# Substitutions in a minibinder against a putative C78 peptidase

The target was a putative family C78 peptidase from Rhipicephalinae, or possibly one domain of it, and the binder was a 77-residue miniprotein. Every structure and outcome here came from computational prediction, and nothing was measured in an assay.

Target sequence: MTTLLEDIHEGLELPQRASRAACVRGKYAYYHYGCDGLDDRGWGCGYRTLQTICSWVVFQKHKAGKEARAVPSIAEIQAALVSLGDKESHFEGSRDWIGSTEVFLCLDHFYQVPCRILHASTGGQVAHHVDTLLRHFEQLGSPVMMGGDCDASSKGILGVCQTSSGESHLLVLDPHWYRNDAKHGLLTGAKAHLQQNGWISWHSLDSLMQSSFYNLCLPLLPSTAESTL

Starting design: MDREEIRRLFREALREFKRLYHRFRERHGLPPPSPDEAPLLDFDIPEIVDPGFTPEENEELNKIWRRLRELHRKLIQ

Co-folded model of the target and the binder:
């Protein structure tokens, strides 16, 4: 049985001179291109980012002793968006991608988790949200979805860091890694491989494009302390 | 009003907003928007203004946008 890698950011070093950092709290499974046998390269990154966030929600609900439906498949996500009236019937079975709006609707639909979206009209404007992101990870700890326009491949954001020199970095979880599901659970050192090749890495805010807008979808579910009583 | 009613009203308003927005884009010969292009759902934005739409069209959208903002505020409390 092949299982997805979990918490692939663990052990990754902070940027040099980091003075304040906050990261995702609690477990998640890394959903990426092809992870369930469906070859979704070129269109699936929004779905995979949503699935990663859903996995965190499921882990949190189970940790709190609550039931939660399993992480939805791409097909189930598409069917839900049609049933909610967000998409027309031809959306089911399509290769149409999803963005922050669909992530918002799906988390509400599947898990009754509300979200907040933060908009940046350019890459430079993302810096205006750094304090909000720090508070989000400190207080709630949920993974964040980032989408946008020209730089618009959907990605997970698992943390934010400020350096003593005033620079800011985002911990980016990249769903675009393509791997046939049958083999990735057998690889020794798979987390180290992902880290070394930048599939999970700290990105400077300076790398964001001024010609692109960005949306950050923040799930408003606090991480749960595990019950020991 | 309970939370399930708030969720239902929010989804209905969002569907109406997207339908109207797409209709106005079609009216002006514009392609359908990409998933993140609009609506942004950033409720710190008090008003939607698309320079390609008439003031009347923008006001129709904003009536719904203001409703979305109110429902969202209730939903996250």
């Amino acid at each position: 049985m092949t299982t997805l890698l979990e918490d692939i950011h663990e052990g990754l070093e902070l940027p040099q001179r980091a003075s304040r950092a906050a990261c995702v709290r609690g477990k998640y499974a890394y959903y990426h291109y092809g992870c369930d046998g469906l070859d979704d390269r070129g269109w699936g990154c929004g779905y995979r980012t949503l699935q990663t966030i859903c996995s965190w929600v499921v882990f949190q609900k189970h940790k709190a002793g609550k039931e939660a439906r399993a992480v939805p498949s791409i097909a189930e996500i598409q069917a839900a968006l049609v049933s909610l009236g967000d998409k027309e019937s031809h959306f089911e079975g399509s290769r149409d991608w999803i963005g922050s709006t669909e992530v918002f609707l799906c988390l509400d639909h599947f898990y009754q988790v509300p979200c907040r979206i933060l908009h940046a009209s350019t890459g430079g404007q993302v810096a205006h949200h750094v304090d909000t992101l720090l508070r989000h990870f400190e207080q709630l700890g949920s993974p964040v979805m980032m989408g946008g326009d020209c730089d618009a491949s959907s990605k997970g954001i698992l943390g934010v860091c400020q350096t003593s020199s005033g620079e800011s970095h985002l911990l980016v979880l990249d769903p675009h890694w393509y791997r046939n599901d049958a083999k990735h659970g057998l690889l020794t050192g798979a987390k180290a491989h992902l880290q070394q090749n930048g599939w999970i890495s700290w990105h400077s805010l300076d790398s964001l494009m001024q010609s692109s807008f960005y949306n950050l979808c923040l799930p408003l579910l606090p991480s749960t302390a595990e019950s020991t009583l | 009003m309970d939370r399930e009613e708030i969720r239902r009203l929010f989804r209905e308003a969002l569907r109406e907003f997207k339908r109207l927005y797409h209709r106005f884009r079609e009216r002006h010969g514009l392609p359908p928007p990409s998933p993140d292009e609009a609506p942004l759902l950033d409720f710190d934005i008090p008003e939607i203004v698309d320079p390609g739409f008439t003031p009347e069209e923008n006001e129709e959208l904003n009536k719904i946008w203001r409703r979305l903002r109110e429902l969202h505020r209730k939903l996250i409390q």

The starting design met the target with two helices and the long loop between them. On the first helix, F10 and L14 rested against target F104 and L105, while R7 and R11 formed salt bridges with target D108, and K18 with target D86. In the loop, D36 hydrogen-bonded to target S100 and N215, L40 through D42 ran along target residues I117 to H119, and D44 paired with target R116. The second helix placed H72 against target F104, with L75 and I76 on target P114 and L220.

Each candidate was made from, and compared with, the best design so far, called the parent sequence. Substitutions always refer to the binder.

1. R11M/P35A replaced the arginine paired with target D108 and a loop proline lying against target W97 and I98. The candidate ranked lower than the starting design. M11 touched target L105 in place of the salt bridge, and A35 reached only I98. Either the lost charge or the smaller, more flexible loop residue could have been responsible.

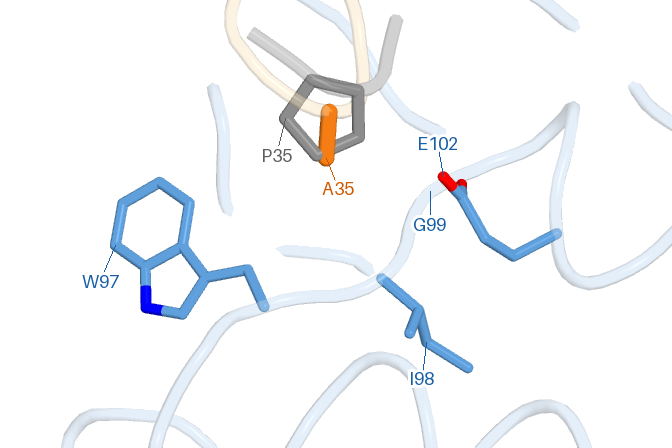
P35A near target W97, I98 and G99, with the old side chain in gray, the new one in orange and target residues in blue. Throughout, dashed lines are the polar contacts of just the one model drawn; the text counts only contacts that most of the models share.

2. K18R/D36E changed the lysine paired with target D86 and the loop aspartate bonded to target S100 and N215. Together they were predicted to weaken binding. R18 kept its salt bridge, but E36 lay against target G147 and F213 without the hydrogen bonds, and binder R7 lost its bridge to target D108. The longer acid may have fitted poorly here, though its effect was not isolated.

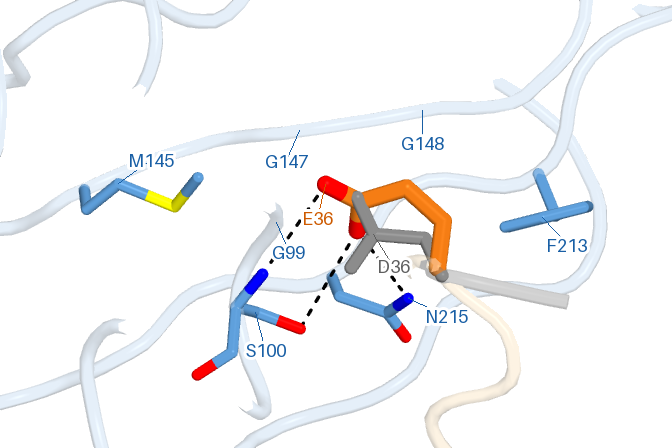
D36E among target S100, G147, F213 and N215.

3. E16A/L40N altered a first-helix glutamate with no lasting target contact and a loop leucine resting on target H119. This candidate ranked higher and became the parent sequence. A16 likewise had no steady partner, N40 still met H119, and binder R11 gained contact with target L84. These contacts did little to explain the gain. Alanine may have favored the helix, or asparagine may have suited a partly exposed loop site.

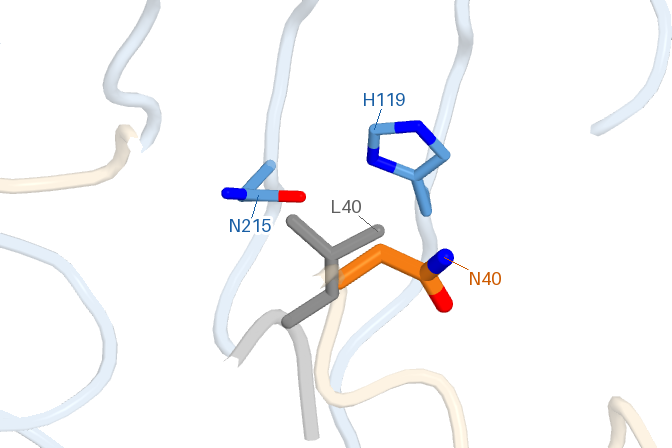
L40N beside target H119 and N215.

4. R11M/E37Q removed the charges from R11, which touched target L84 and paired with D108, and from loop residue E37, which leaned on target F213. The pair was predicted to be harmful. M11 lay against target L84 and L105, while Q37 stayed on F213. The missing salt bridge was the most visible change and a plausible cause.

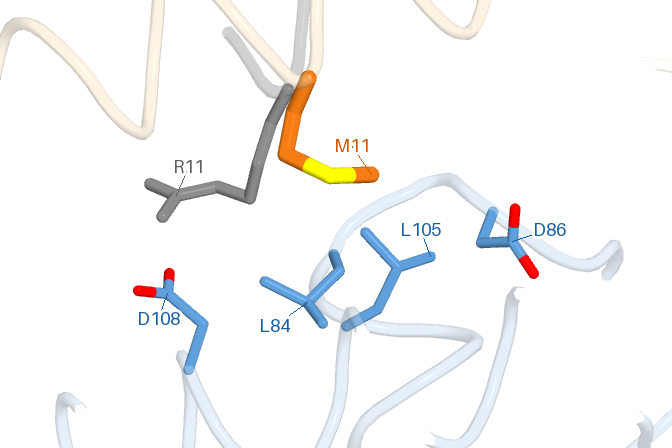
R11M with target L84, D86, L105 and D108.

5. R11M alone changed the same first-helix arginine beside target L84 and D108. It ranked far lower than the parent sequence. Methionine again touched target L84 and L105 but could not pair with the acid. In this background, added hydrophobic contact apparently could not make up for the loss of arginine's charged group.

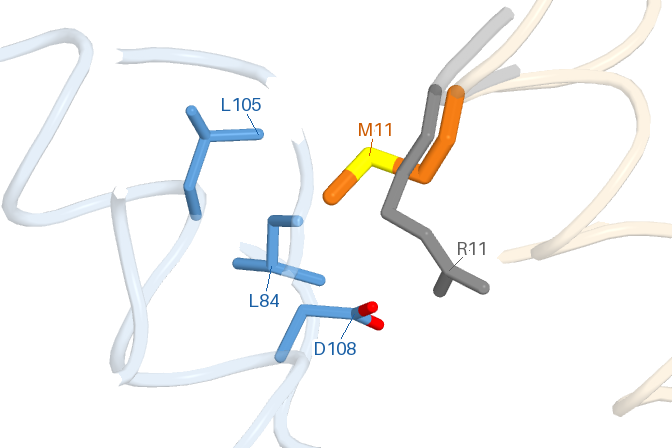
R11M facing target L84, L105 and D108.

6. R15A shortened a first-helix arginine that hydrogen-bonded to the backbone of target L84 and lay over G85. Weaker binding was predicted. A15 only grazed G85, and although binder K18 gained a salt bridge with target E102, the bond to L84 was gone. Reaching that backbone probably required a long hydrogen-bond donor.

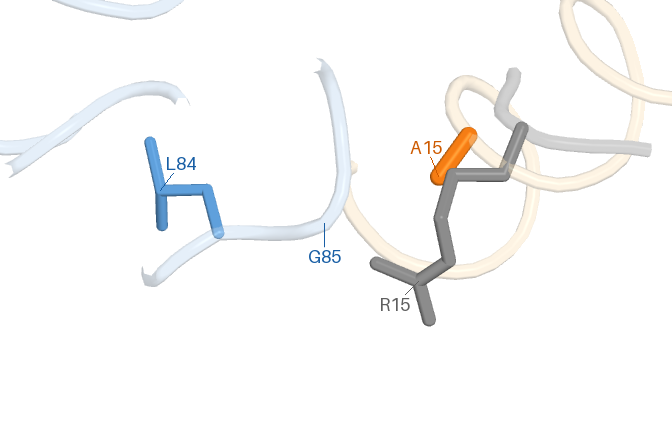
R15A next to target L84 and G85.

7. E37D trimmed one carbon from the loop glutamate resting on target F213. The substitution was predicted to be harmful. D37 still touched F213 but sat close to target D149, and neighboring binder D36 traded its backbone hydrogen bond with target N215 for a side-chain one. Repulsion between D37 and D149 was a likely cost, even though the residue's charge had not changed.

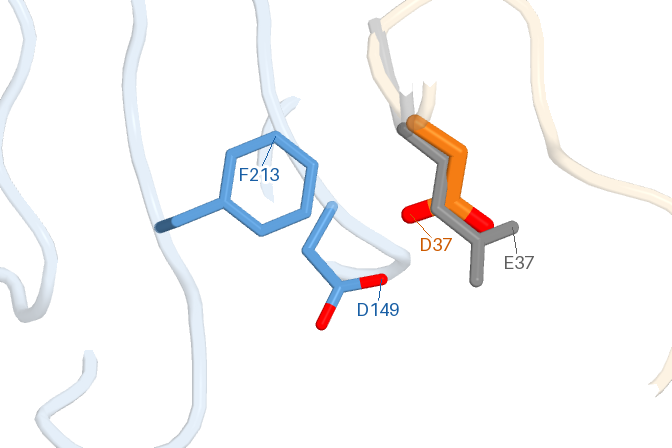
E37D with target D149 and F213.

8. R15L/D36Q replaced the helix arginine bonded to the backbone of target L84 and the loop aspartate bonded to target S100 and N215. The candidate ranked lower. L15 settled against target D86 and L105, Q36 made only glancing contacts, and binder D42 no longer nestled against target I117 and H119. Both substituted sites lost hydrogen bonds, so either might have contributed.

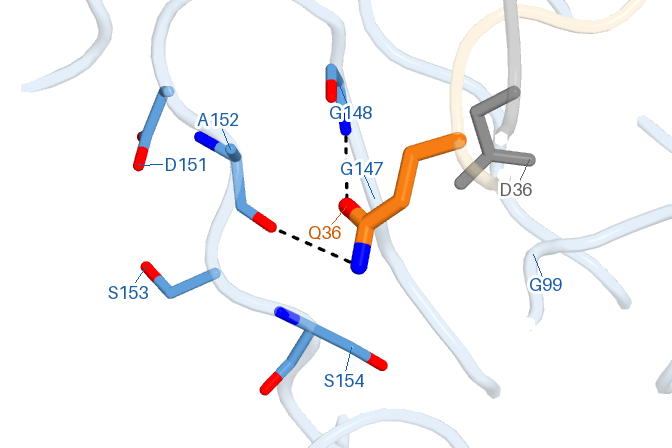
D36Q near target G99, G147, G148, A152 and S154.

9. D36E/D44G changed two loop aspartates, one bonded to target S100 and N215 and the other paired with target R116. This was predicted to weaken binding greatly. E36 kept a bond to the S100 backbone but lost N215, G44 had no lasting contact, and binder D42 lost its bond to the target H119 backbone. Losing a salt bridge while adding glycine's flexibility may have loosened the loop, although E36 could have shared the blame.

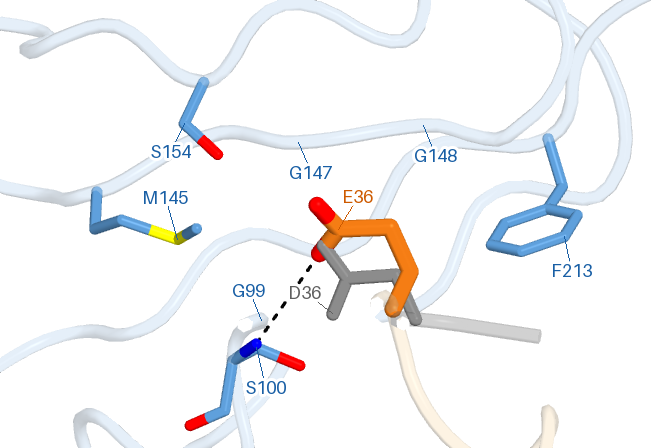
D36E beside target S100, G147, G148 and F213.

10. H72I replaced the second-helix histidine that touched target F104 and hydrogen-bonded to the backbone of C115. It was predicted to be very harmful. I72 retained the contact with F104, but its side chain could form no hydrogen bond. Binder D36 and D42 also lost bonds to target N215 and H119, respectively. Histidine's polar ring may therefore have helped position the binder as a whole.

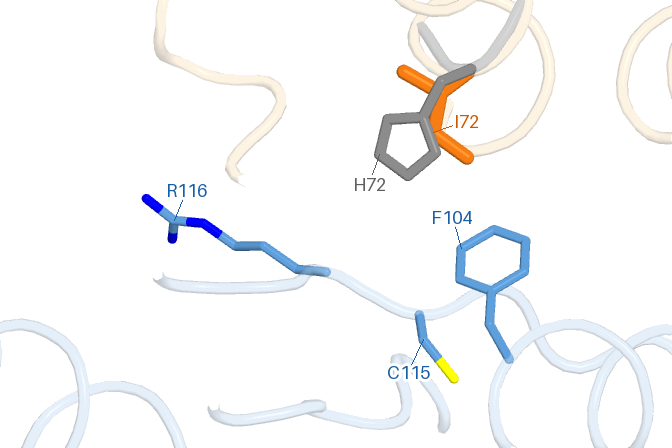
H72I with target F104, C115 and R116.

11. F43Q changed a loop phenylalanine that only brushed target F104. The candidate ranked far lower. Q43 made faint contact with target H119 and H129, while binder L41 came away from target T101 and I117. The aromatic ring probably supported the loop's shape, a role that its slight direct contact would not reveal.

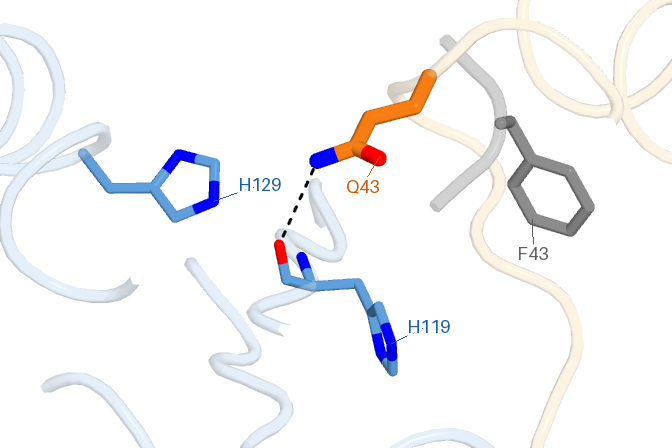
F43Q near target H119 and H129, with the old binder laid onto the new pose.

12. R11M/D36E altered the arginine paired with target D108 and the aspartate bonded to target S100 and N215. The prediction was for weaker binding. M11 touched target L105 without the salt bridge, whereas E36 this time preserved the hydrogen bonds and added contacts with target W97, G147 and G148. Since R11M alone had ranked far lower, it could have accounted for the decline without any harm from glutamate.

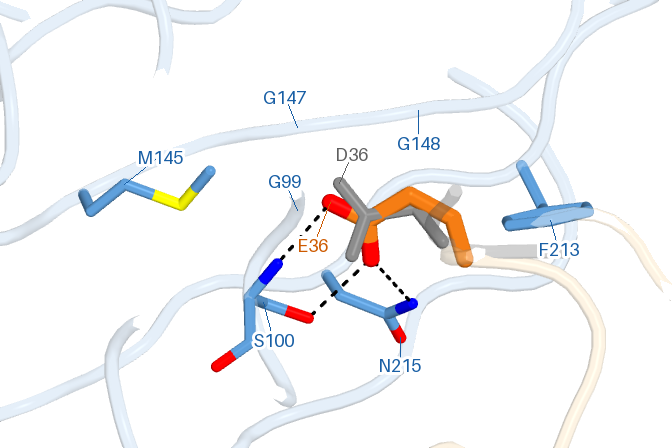
D36E among target G99, S100, G147, F213 and N215.

13. K18Y put an aromatic ring in place of the first-helix lysine that paired with target D86 and lay near K87. It was predicted to be strongly harmful. The variant could not be placed reliably on the target, so its contacts were unknown. Loss of the charge pair or the ring's bulk were possible causes.

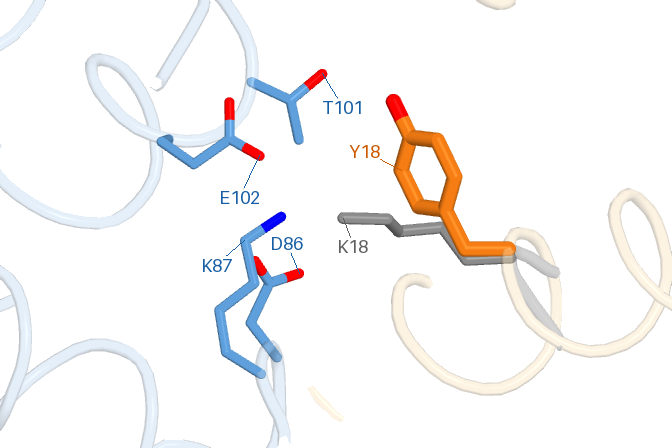
K18Y near target D86, K87, T101 and E102, with the variant laid onto the earlier design's pose.

14. R11M/N40K changed the arginine at target L84 and D108 and the loop asparagine on target H119. This candidate ranked far below the parent sequence. M11 touched target L105 and D108 without a charge pair, and K40 remained on H119. The result resembled that of R11M alone and so said little about lysine at position 40.

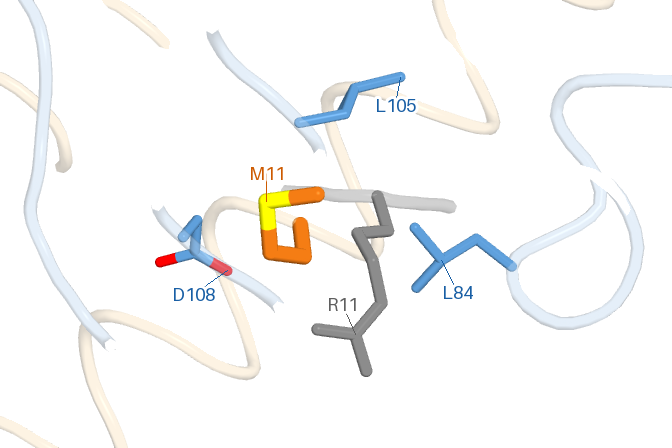
R11M beside target L84, L105 and D108.

15. P35A/I76M replaced the loop proline on target W97 and the second-helix isoleucine on target P114 and L220. Much weaker binding was predicted. A35 still met W97, M76 kept only L220, and binder D36 sat less closely against target S100. Proline's rigidity or isoleucine's branched shape may have mattered, but these modest changes did not explain the size of the drop.

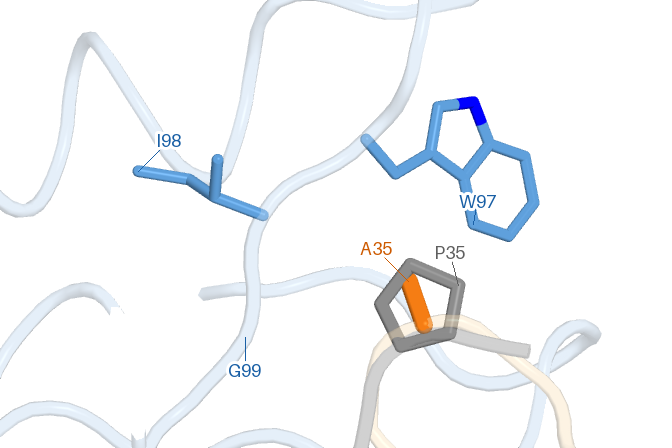
P35A with target W97, I98 and G99.

16. L14N/H72F changed the first-helix leucine on target L105 and the second-helix histidine at target F104 and C115. The pair ranked far lower. No dependable placement of the binder emerged. Asparagine would be a poor partner for a hydrophobic patch, and phenylalanine could not supply histidine's hydrogen bond, so either might have unsettled the interface.

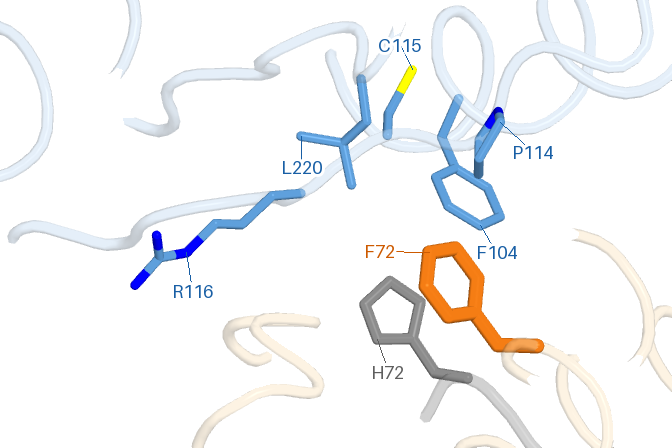
H72F near target F104, P114, C115 and L220.

17. R7M replaced a first-helix arginine that touched target Q112 and formed a salt bridge with D108. It was predicted to strengthen binding and was carried forward. M7 lay against D108, while binder R3 took over the salt bridge and the contact with Q112. Binder R11 lost its own bridge to D108 and gained contact with target L105. Methionine may have relieved crowding among positive charges while leaving the acid a partner. The shift also suggested that R11's value went beyond that particular salt bridge.

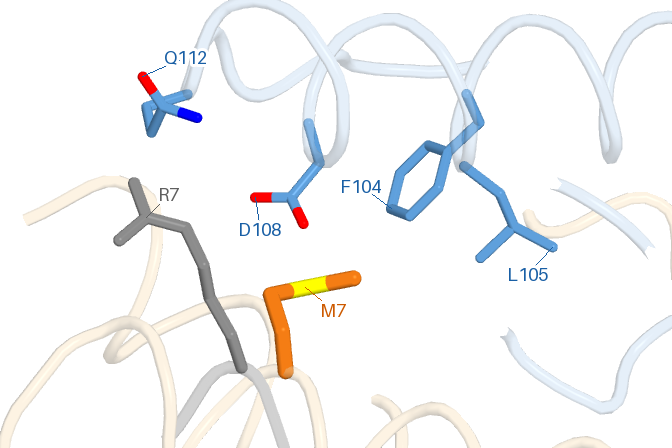
R7M with target F104, L105, D108 and Q112.

The best design overall carried R7M/E16A/L40N. It ranked far higher than the starting design, and its interface was predicted with confidence.

Final design: MDREEIMRLFREALRAFKRLYHRFRERHGLPPPSPDEAPNLDFDIPEIVDPGFTPEENEELNKIWRRLRELHRKLIQ

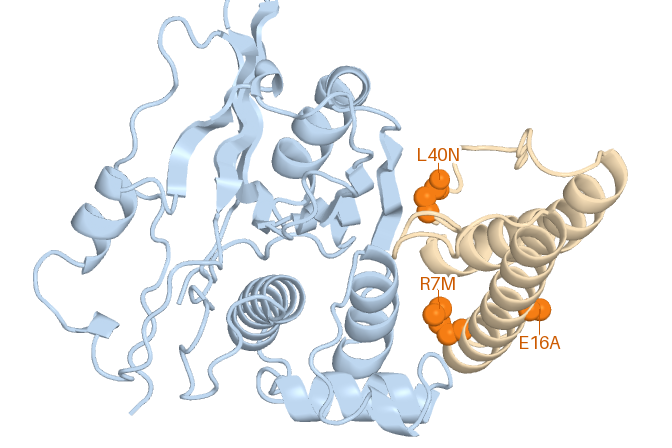
The whole final complex, with the target in pale blue, the binder in pale orange and the side chains that differ from the start as orange spheres.

On the binder's first helix, the predictions favored hydrophobic F10 and L14 over target F104 and L105, bordered by long, positively charged side chains. These were R3 at target D108, R11 along target L84 and L105, R15 at the L84 backbone, and K18 at target D86. Methionine was preferred to arginine at position 7, but the reverse held at position 11. On the second helix, the predictions favored histidine at 72, which could both touch target F104 and bond to the C115 backbone, with hydrophobic L75 and I76 retained nearby.

In the loop, the best design kept D36 bonded around target S100, L41 and D42 along the target strand, and D44 paired with target R116, although none of these was changed on its own. The predictions favored aromatic F43 over glutamine, and E37 over a shorter acid that sat close to target D149. Above all, they argued against stripping the charged or hydrogen-bonding groups from binder positions 11, 15, 18 and 72, and against assuming that a residue with little direct contact is free to change.